Side-chain replacements in an antibody Fv against an adhesin biosynthesis transcription regulatory protein

The target is an adhesin biosynthesis transcription regulatory protein from Gammaproteobacteria: MRNLIQGGESVARFKLLLQLTKISSEGVQDALQDYLCKGYSDTASAALNGVQLSNFNRALHKLNDVAAIIEQIKDLDWQHLKSVK

The starting Fv, numbered sequentially along each chain, is: VH: EVQLVQSGAEVKKPGESLKISCKGSGYIFTSLIFGWVRQMPGKGLEWMGIIAIIDGKKRYSPSFQGQVTISADKSITTAYLQWSSLKASDTAMYYCARLEFTSSGVIFALWGQGTLVTVSS VL: DIVMTQTPLSSPVTLGQPASISCRSSQSLLVIGGIYGLSWLQQRPGQPPRLLIYEASKRFSGVPDRFSGSGAGTDFTLKISRVEAEDVGVYYCMQSLISPHTFGGGTKVEIK

The predicted pose of the binder on its target:
Amino acid sequence: MRNLIQGGESVARFKLLLQLTKISSEGVQDALQDYLCKGYSDTASAALNGVQLSNFNRALHKLNDVAAIIEQIKDLDWQHLKSVK
Amino acid sequence: EVQLVQSGAEVKKPGESLKISCKGSGYIFTSLIFGWVRQMPGKGLEWMGIIAIIDGKKRYSPSFQGQVTISADKSITTAYLQWSSLKASDTAMYYCARLEFTSSGVIFALWGQGTLVTVSS
Amino acid sequence: DIVMTQTPLSSPVTLGQPASISCRSSQSLLVIGGIYGLSWLQQRPGQPPRLLIYEASKRFSGVPDRFSGSGAGTDFTLKISRVEAEDVGVYYCMQSLISPHTFGGGTKVEIK
């Protein structure tokens, strides 16, 4: 399972992933969007949004966990489609 | 050579507006985030805020929120600091700095020459 | 805000002798993995600040090796092994861990 990468997400997909978390800090949410969608580095994203890098990393880890679950669901859905004749 | 060139010294009266500039000269594609720092006469350094030139995203120090406006013009790689109504207490040297980002943080790697602003009542 | 406290306020030094400047933060500056968000700046008379040390101990490009930084947690030190005339000026520590970034009050190094 690959981690979410810098600049690798659409805003739409990011917002859906975010809805599946309890992340409520506006600064942390904006930093994650800057990192994942706009492609700012993790340290730039944290600085521009006034968040500590450790808090940002913890939140990114939660998003990675959610993304991993989504990939497992997609794998199960794909196996179902392959078995339909 | 990469340098930050700031606009010249200013002498103003209280209540006047002012906009000073910081232009990146040379080729600086590795970082487009500039910071502003104030140094009051005989005093130390104070961080005022930062701006990303590309999209205008900015963040102020709480002490300066509402006191100044930070802005940028991406097309000429220039950051600005402006006051709508100057006070005598705004008399200071104002530095711009280009921020660089390591894997673990921000550093203030390159500094402009400073702009002296004198506001006399 | 993180308070940065520098000592001494002034450090008169004989040419060729070492100088040592202390910086203490009101809370740990640990970022990750033993790396600290602490920088040292030099401001020569009439000049803008110049970055010397970042991440507590890493020399910035073009900085002479007579400058060294050390420390951990809340206590940090800048050392100049052999002070030269060009080292006269005010030295500031700065934390880059969290906004607002804050500076120490400065230490003046001067030749006696």
């Amino acid at each position: 399972m690959r981690n979410l990468i810098q600049g690798g997400e659409s805003v739409a997909r990011f917002k859906l992933l975010l809805q599946l978390t309890k992340i409520s800090s506006e600064g942390v949410q904006d930093a994650l969007q800057d990192y994942l969608c706009k492609g700012y580095s993790d340290t730039a994203s944290a600085a521009l949004n006034g968040v500590q890098l450790s808090n940002f990393n913890r939140a990114l880890h939660k998003l990675n966990d959610v993304a991993a679950i989504i990939e497992q669901i997609k794998d199960l859905d794909w196996q179902h489609l392959k078995s339909v004749k | 050579e990469v340098q930050l060139v700031q606009s010249g010294a200013e002498v103003k009266k209280p209540g006047e507006s002012l906009k000073i500039s910081c232009k990146g000269s040379g080729y600086i594609f590795t970082s487009l985030i500039f910071g502003w720092v104030r140094q009051m006469p005989g005093k130390g350094l104070e961080w005022m805020g930062i701006i990303a030139i590309i999209d205008g995203k900015k963040r102020y120090s709480p002490s300066f929120q509402g006191q100044v406006t930070i802005s940028a013009d991406k097309s000429i790689t220039t950051a600005y600091l402006q006051w709508s109504s100057l006070k005598a207490s705004d008399t200071a040297m104002y530095y711009c700095a280009r921020l660089e980002f390591t894997s673990s943080g921000v550093i203030f790697a390159l500094w402009g020459q400073g702009t002296l602003v004198t506001v006399s009542s | 805000d993180i308070v940065m406290t520098q000592t001494p306020l002034s450090s008169p030094v004989t040419l060729g002798q070492p100088a040592s400047i202390s910086c203490r933060s009101s809370q740990s500056l640990l970022v990750i993995g033993g790396i600290y968000g602490l920088s040292w700046l030099q401001q020569r008379p009439g000049q803008p600040p110049r970055l010397l040390i970042y991440e507590a101990s890493k020399r910035f490009s073009g900085v002479p090796d007579r400058f060294s930084g050390s420390g951990a947690g809340t206590d940090f030190t800048l050392k100049i092994s052999r002070v030269e005339a060009e080292d006269v000026g005010v030295y500031y520590c700065m934390q880059s861990l969290i906004s607002p970034h804050t500076f120490g009050g400065g230490t003046k190094v001067e030749i006696k």

All structures here are computed, and every effect on binding is a prediction drawn from them, not a measurement.

Trial 1 takes the starting design as the reference and puts leucine in place of heavy Ile50, which rests against target Ala47 and Leu48. In our computational screen, the replacement is predicted to leave binding about unchanged, and it is not kept. Leucine only grazes both residues, suggesting some tolerance for looser packing here.

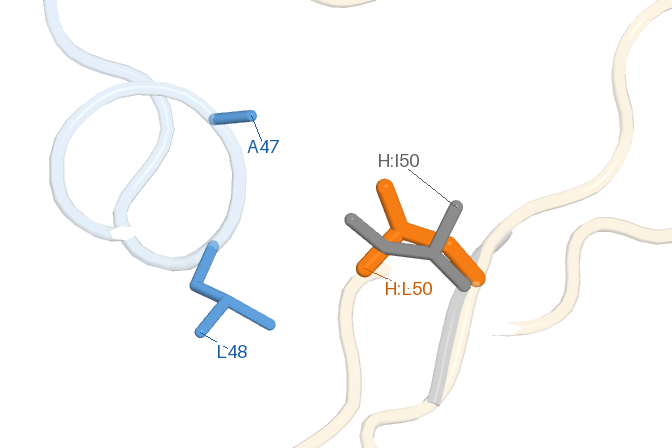
Leucine (orange) in place of heavy Ile50 (gray), with target Ala47 and Leu48 (blue). Each close-up shows one of several predicted models, with close polar atoms joined by dashes; the discussion ignores those that don't recur across predictions.

Trial 2 puts proline in place of heavy Asp55, which forms a salt bridge with target Lys38 and a hydrogen bond to target Tyr40. In silico, affinity declines relative to the reference. The variant cannot be placed reliably, but proline lacks the carboxylate behind both bonds, a likely cause.

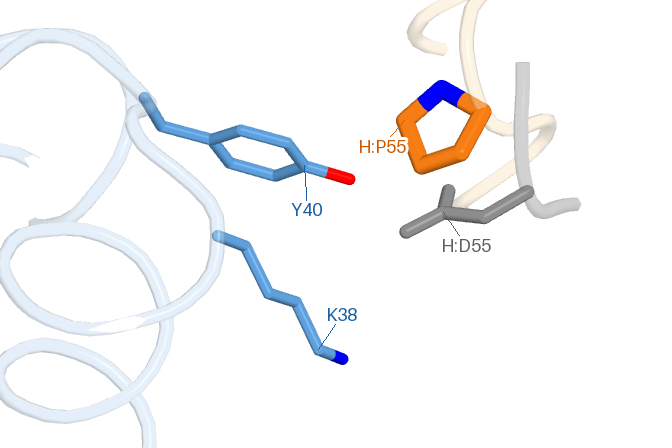
Proline in place of heavy Asp55, with target Lys38 and Tyr40.

Trial 3 combines glutamate in place of the same heavy Asp55 with leucine in place of heavy Gly105, which skims target Thr43. With this pair, the binder is predicted to bind worse. Its pose is uncertain. Glutamate preserves the charge, so its extra length or the leucine's bulk may be responsible.

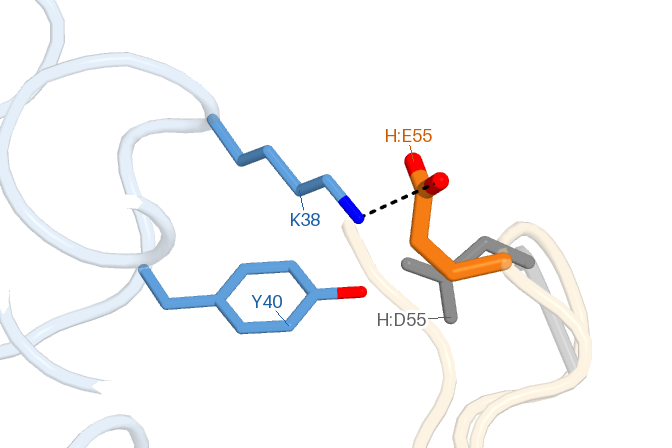
Glutamate in place of heavy Asp55, with target Lys38 and Tyr40.

Trial 4 tests arginine in place of heavy Ile33, which lies against target Leu48, and histidine in place of light Ile98, which contacts target Gln52. Our screen predicts weaker binding. No dependable structure emerges, although either polar side chain could spoil the packing that isoleucine supplies.

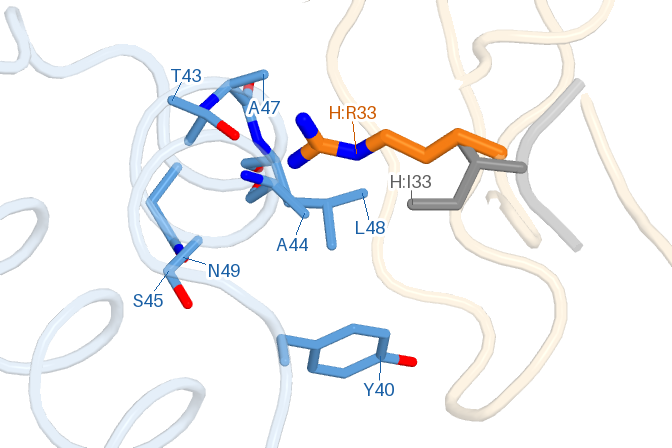
Arginine in place of heavy Ile33, overlaid on the reference pose, with target residues including Tyr40, Ala44 and Leu48.

Trial 5 puts asparagine in place of both heavy Lys57 and heavy Thr102. The lysine forms a salt bridge with target Asp34 and a hydrogen bond to target Asn49, while sitting near the like charge of target Lys38. The threonine makes a backbone hydrogen bond to target Thr43. Computed affinity falls below that of the reference. The new contacts are unresolved, but neutral asparagine cannot maintain a salt bridge, which may contribute.

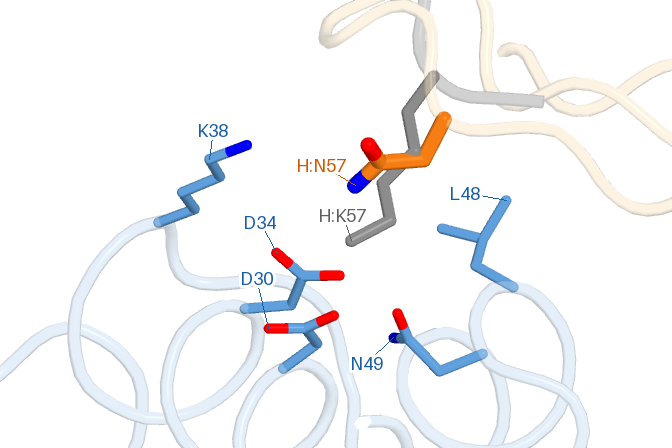
Asparagine in place of heavy Lys57, overlaid on the reference pose, with target residues including Asp34, Lys38 and Asn49.

Trial 6 introduces aspartate in place of heavy Ser31 and tyrosine in place of light His101. Neither original residue contacts the target consistently. With these replacements, the binder is predicted to bind far better, and it becomes the reference. Aspartate hydrogen-bonds to the backbone and side chain of target Ser41 and nestles against that residue and target Ala44, while tyrosine only brushes target Ala47. Heavy Thr30 also gains contact with target Tyr40, and heavy Lys57 with target Leu48. A carboxylate is well suited to accepting bonds from a backbone amide and a hydroxyl, a plausible source of the gain, though the two replacements are not separated here.

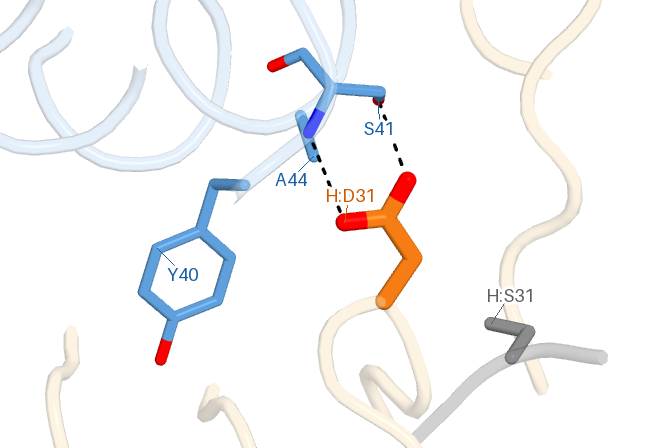
Aspartate in place of heavy Ser31, with the earlier binder overlaid on the new pose beside target Tyr40, Ser41 and Ala44.

Trial 7 puts threonine in place of heavy Lys58, which scarcely reaches target Leu48. In our screen, the replacement is predicted to strengthen binding, and it joins the reference. Threonine is equally peripheral, so the effect is probably indirect: light Ile32 now meets target Leu53, while heavy Lys57 loses its packing with target Leu48.

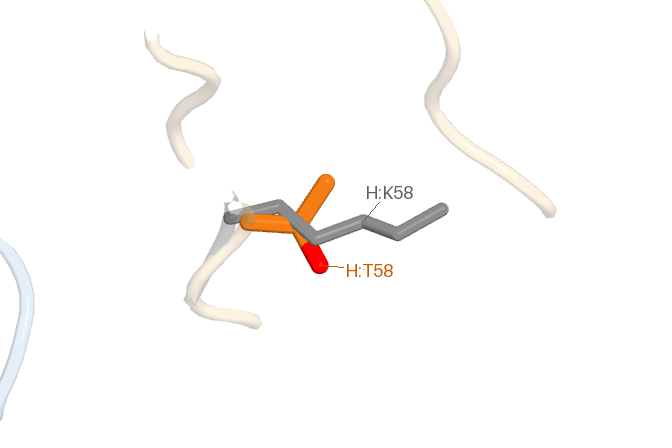
Threonine in place of heavy Lys58, with no target residue near enough to show.

Trial 8 pairs valine in place of heavy Ile54, which grazes target Tyr40, with leucine in place of heavy Phe101, which covers target Thr43 and Ala44. In silico, affinity drops relative to the reference. Valine sits more firmly against target Tyr40 and leucine keeps both partners, so these contacts do not explain the decline. Leucine may cover the helix less fully than a ring, and among other shifts light Ile32 leaves target Leu53.

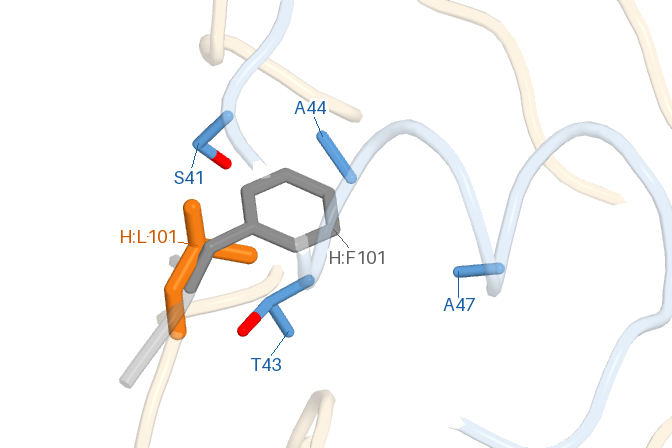
Leucine in place of heavy Phe101, with target Ser41, Thr43, Ala44 and Ala47.

Trial 9 puts valine in place of light Ile98, which now lies against target Val51 and Gln52. The binder ends up with weaker predicted binding. Valine makes no lasting target contact, and light Ile32 loses target Leu53. One carbon shorter, the side chain apparently cannot reach this target loop.

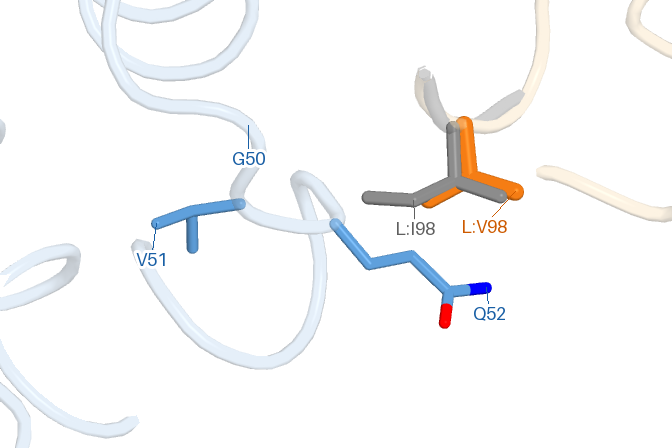
Valine in place of light Ile98, with target Gly50, Val51 and Gln52.

Trial 10 tests histidine in place of heavy Lys57, the partner of target Asp34 and Asn49, and asparagine in place of heavy Phe101, over target Thr43 and Ala44. Our screen predicts much weaker binding. There is no trustworthy pose, but giving up both a full positive charge and a broad nonpolar surface could account for the loss.

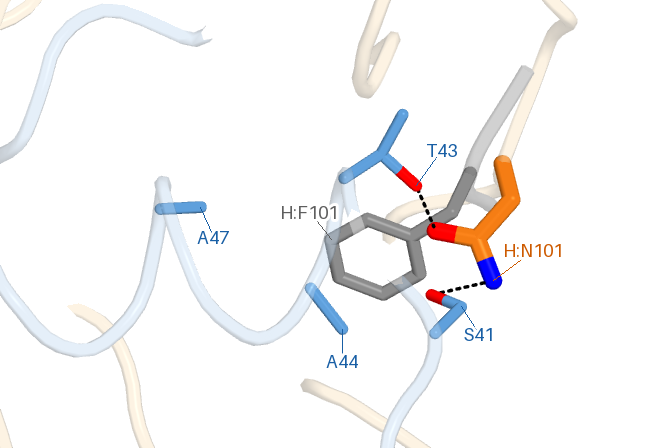
Asparagine in place of heavy Phe101, with target Ser41, Thr43, Ala44 and Ala47.

Trial 11 puts alanine in place of heavy Thr30, which leans on target Tyr40. Modeled affinity is lower than that of the reference. Alanine still meets the tyrosine, so the cause is unclear, though it may offer the ring too little surface.

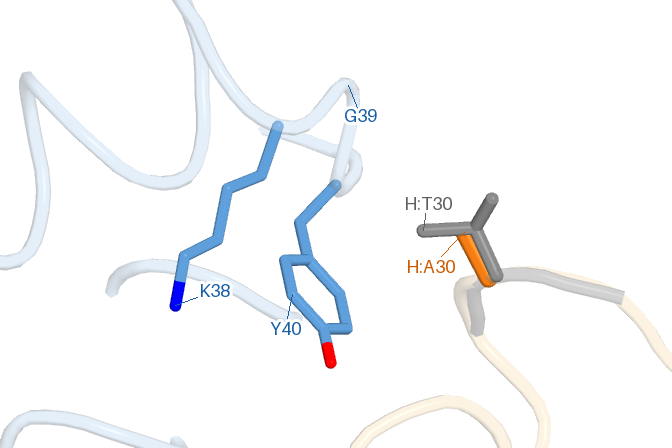
Alanine in place of heavy Thr30, with target Lys38, Gly39 and Tyr40.

Trial 12 combines serine in place of heavy Thr102, with its backbone hydrogen bond to target Thr43, and arginine in place of light Ile98, which contacts target Val51 and Gln52. As for this pair, the binder is expected to bind far worse. The hydrogen bond disappears, arginine only skims target Gln52, and light Ile32 loses target Leu53. These losses seem to outweigh new packing on target Ala44 and Leu48.

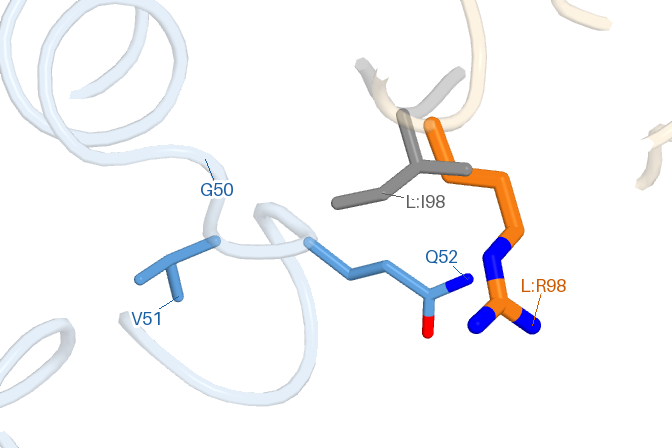
Arginine in place of light Ile98, with target Gly50, Val51 and Gln52.

Trial 13 introduces valine in place of heavy Ala52, which fits against target Tyr40 and Leu48, and asparagine in place of light Leu97, which contacts target Gln52. In our screen, the pair is predicted to weaken binding greatly. The binder shifts, leaving valine just touching target Tyr40 and asparagine just touching target Ala47, and heavy Asp31 loses its hydrogen bonds to target Ser41. Crowding by valine or loss of the leucine's support could drive the shift.

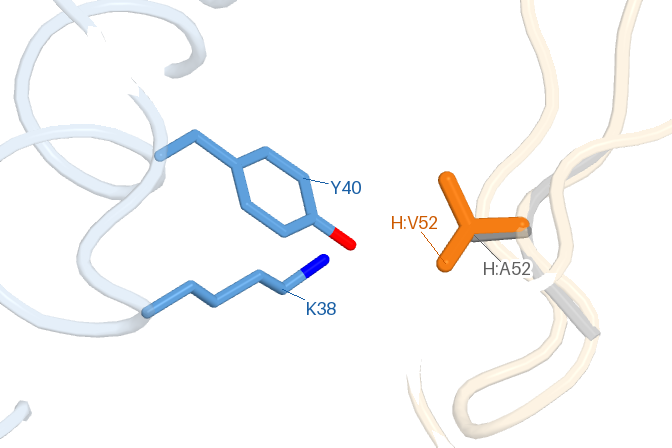
Valine in place of heavy Ala52, with the earlier binder overlaid on the new pose beside target Lys38 and Tyr40.

Trial 14 puts asparagine in place of heavy Leu32, which has no persistent target contact. In silico, affinity declines from that of the reference. Asparagine makes no such contact either, leaving the result unexplained. The leucine may help position its neighbors, heavy Asp31 and Ile33.

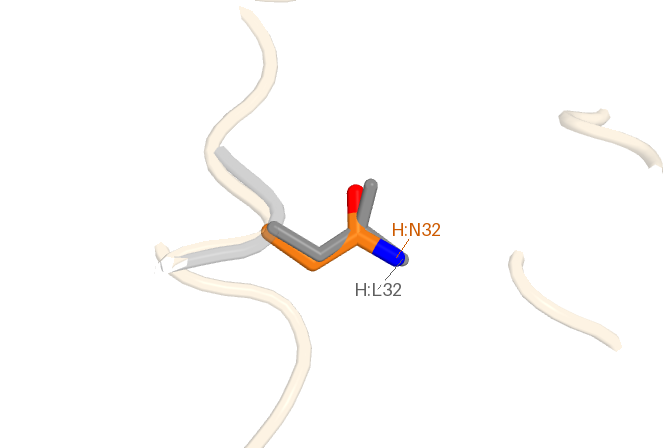
Asparagine in place of heavy Leu32, with no target residue near enough to show.

Trial 15 tests lysine in place of heavy Ser104 and leucine in place of heavy Ile107, two positions without regular target contact. The binder ends up with stronger predicted binding and becomes the reference. Lysine lightly touches target Thr43 and Leu53, while leucine stays off the target. Such marginal contacts explain little, and either replacement could act by shaping the loop they share.

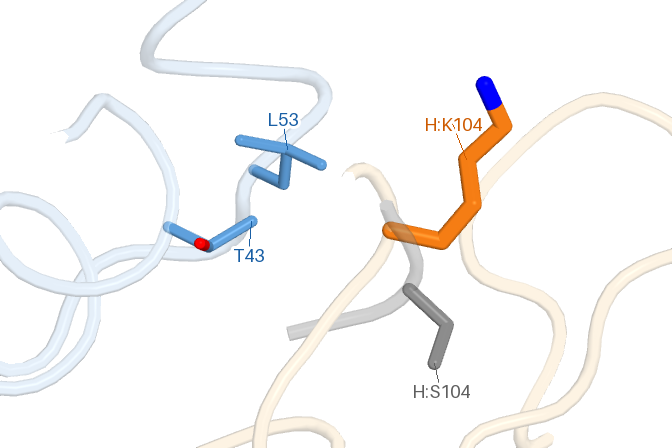
Lysine in place of heavy Ser104, with target Thr43 and Leu53.

Trial 16 pairs isoleucine in place of heavy Ala52, against target Tyr40 and Leu48, with glycine in place of heavy Ile54, at the edge of that tyrosine. Our screen predicts a large loss of binding. Isoleucine retains both partners, but glycine has none. Heavy Thr30 leaves target Tyr40, and heavy Asp31 loses target Ala44 and its bond to the target Ser41 backbone. As in trial 13, bulk at heavy position 52 may displace the neighboring loop, although glycine's flexibility could also matter.

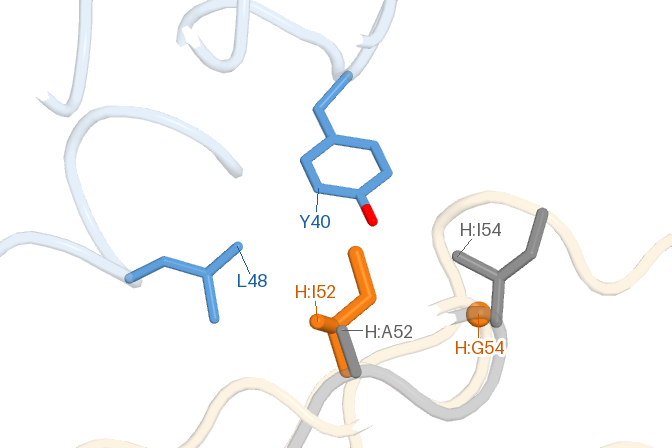
Isoleucine in place of heavy Ala52 and glycine in place of heavy Ile54, with target Tyr40 and Leu48.

Trial 17 puts threonine in place of heavy Asp31, which hydrogen-bonds to target Ser41 and contacts target Ala44. Computed affinity falls relative to the reference. Threonine keeps none of these interactions, and heavy Thr30 loses target Tyr40. This single replacement supports a contribution from the carboxylate that neither serine nor threonine appears able to supply.

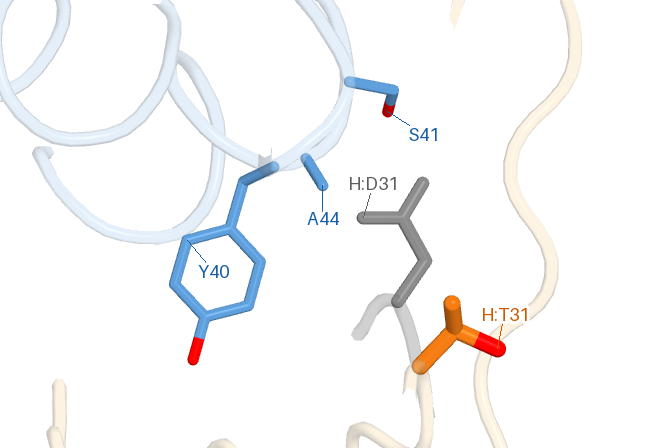
Threonine in place of heavy Asp31, with target Tyr40, Ser41 and Ala44.

Trial 18 puts leucine in place of both heavy Arg59, which stretches along target Leu48, Asn49 and Gly50, and heavy Ser103, which brushes target Thr43 and Leu53. With the two leucines, the binder is predicted to bind worse. Heavy Leu59 retains only target Leu48, and heavy Leu103 makes glancing contacts with target Asp42, Thr43 and Leu53. The loss of arginine's reach is a possible cause.

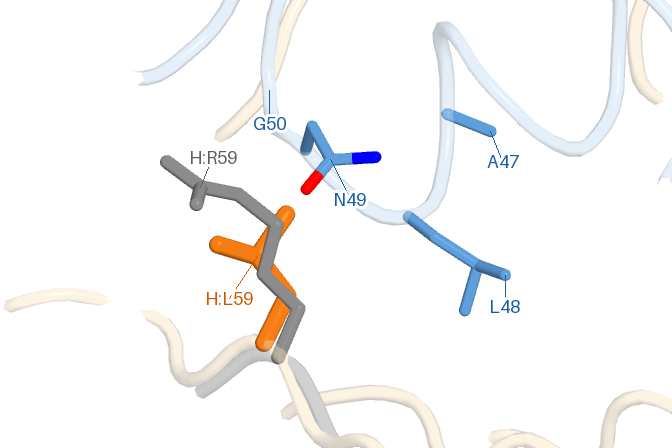
Leucine in place of heavy Arg59, with target Ala47, Leu48, Asn49 and Gly50.

The best design overall is the trial 15 variant, predicted to bind far better than the start. It carries heavy Asp31, Thr58, Lys104 and Leu107 and light Tyr101: VH: EVQLVQSGAEVKKPGESLKISCKGSGYIFTDLIFGWVRQMPGKGLEWMGIIAIIDGKTRYSPSFQGQVTISADKSITTAYLQWSSLKASDTAMYYCARLEFTSKGVLFALWGQGTLVTVSS VL: DIVMTQTPLSSPVTLGQPASISCRSSQSLLVIGGIYGLSWLQQRPGQPPRLLIYEASKRFSGVPDRFSGSGAGTDFTLKISRVEAEDVGVYYCMQSLISPYTFGGGTKVEIK

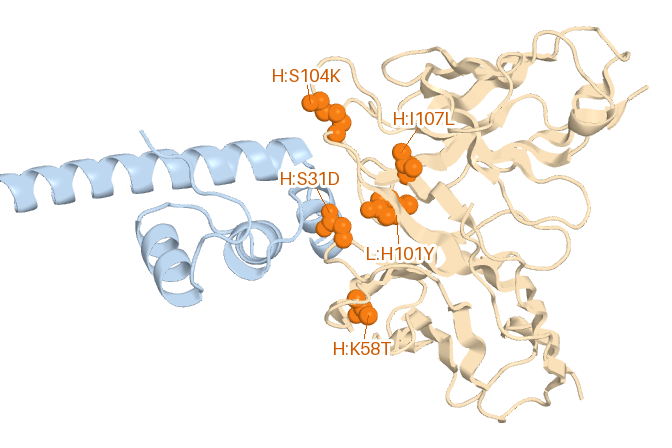
The final complex, with the target in pale blue, the binder in pale orange and side chains that differ from the start as orange spheres.

Against this target, the predictions favor nonpolar packing bordered by well-matched polar groups. The polar positions are heavy Asp31 for target Ser41, heavy Asp55 for target Lys38 and Tyr40, heavy Lys57 for target Asp34 and Asn49, and heavy Thr102 for target Thr43. Heavy Ile33, Ile50 and a small Ala52 surround target Leu48, heavy Thr30 meets target Tyr40, and aromatic heavy Phe101 covers target Thr43 and Ala44. The long heavy Arg59 and light Ile98 reach the target loop from Gly50 to Gln52, while light Val31 and Ile32 cover target Leu53.

The predictions also favor keeping the peripheral heavy Leu32 and Thr58, and heavy Lys104 with Leu107. They disfavor removing the carboxylate at heavy position 31 or 55 and shortening heavy Thr30 or light Ile98. On the less certain evidence of paired replacements, they also disfavor enlarging heavy Ala52, shortening heavy Lys57 or Arg59, and placing polar side chains at the nonpolar contacts.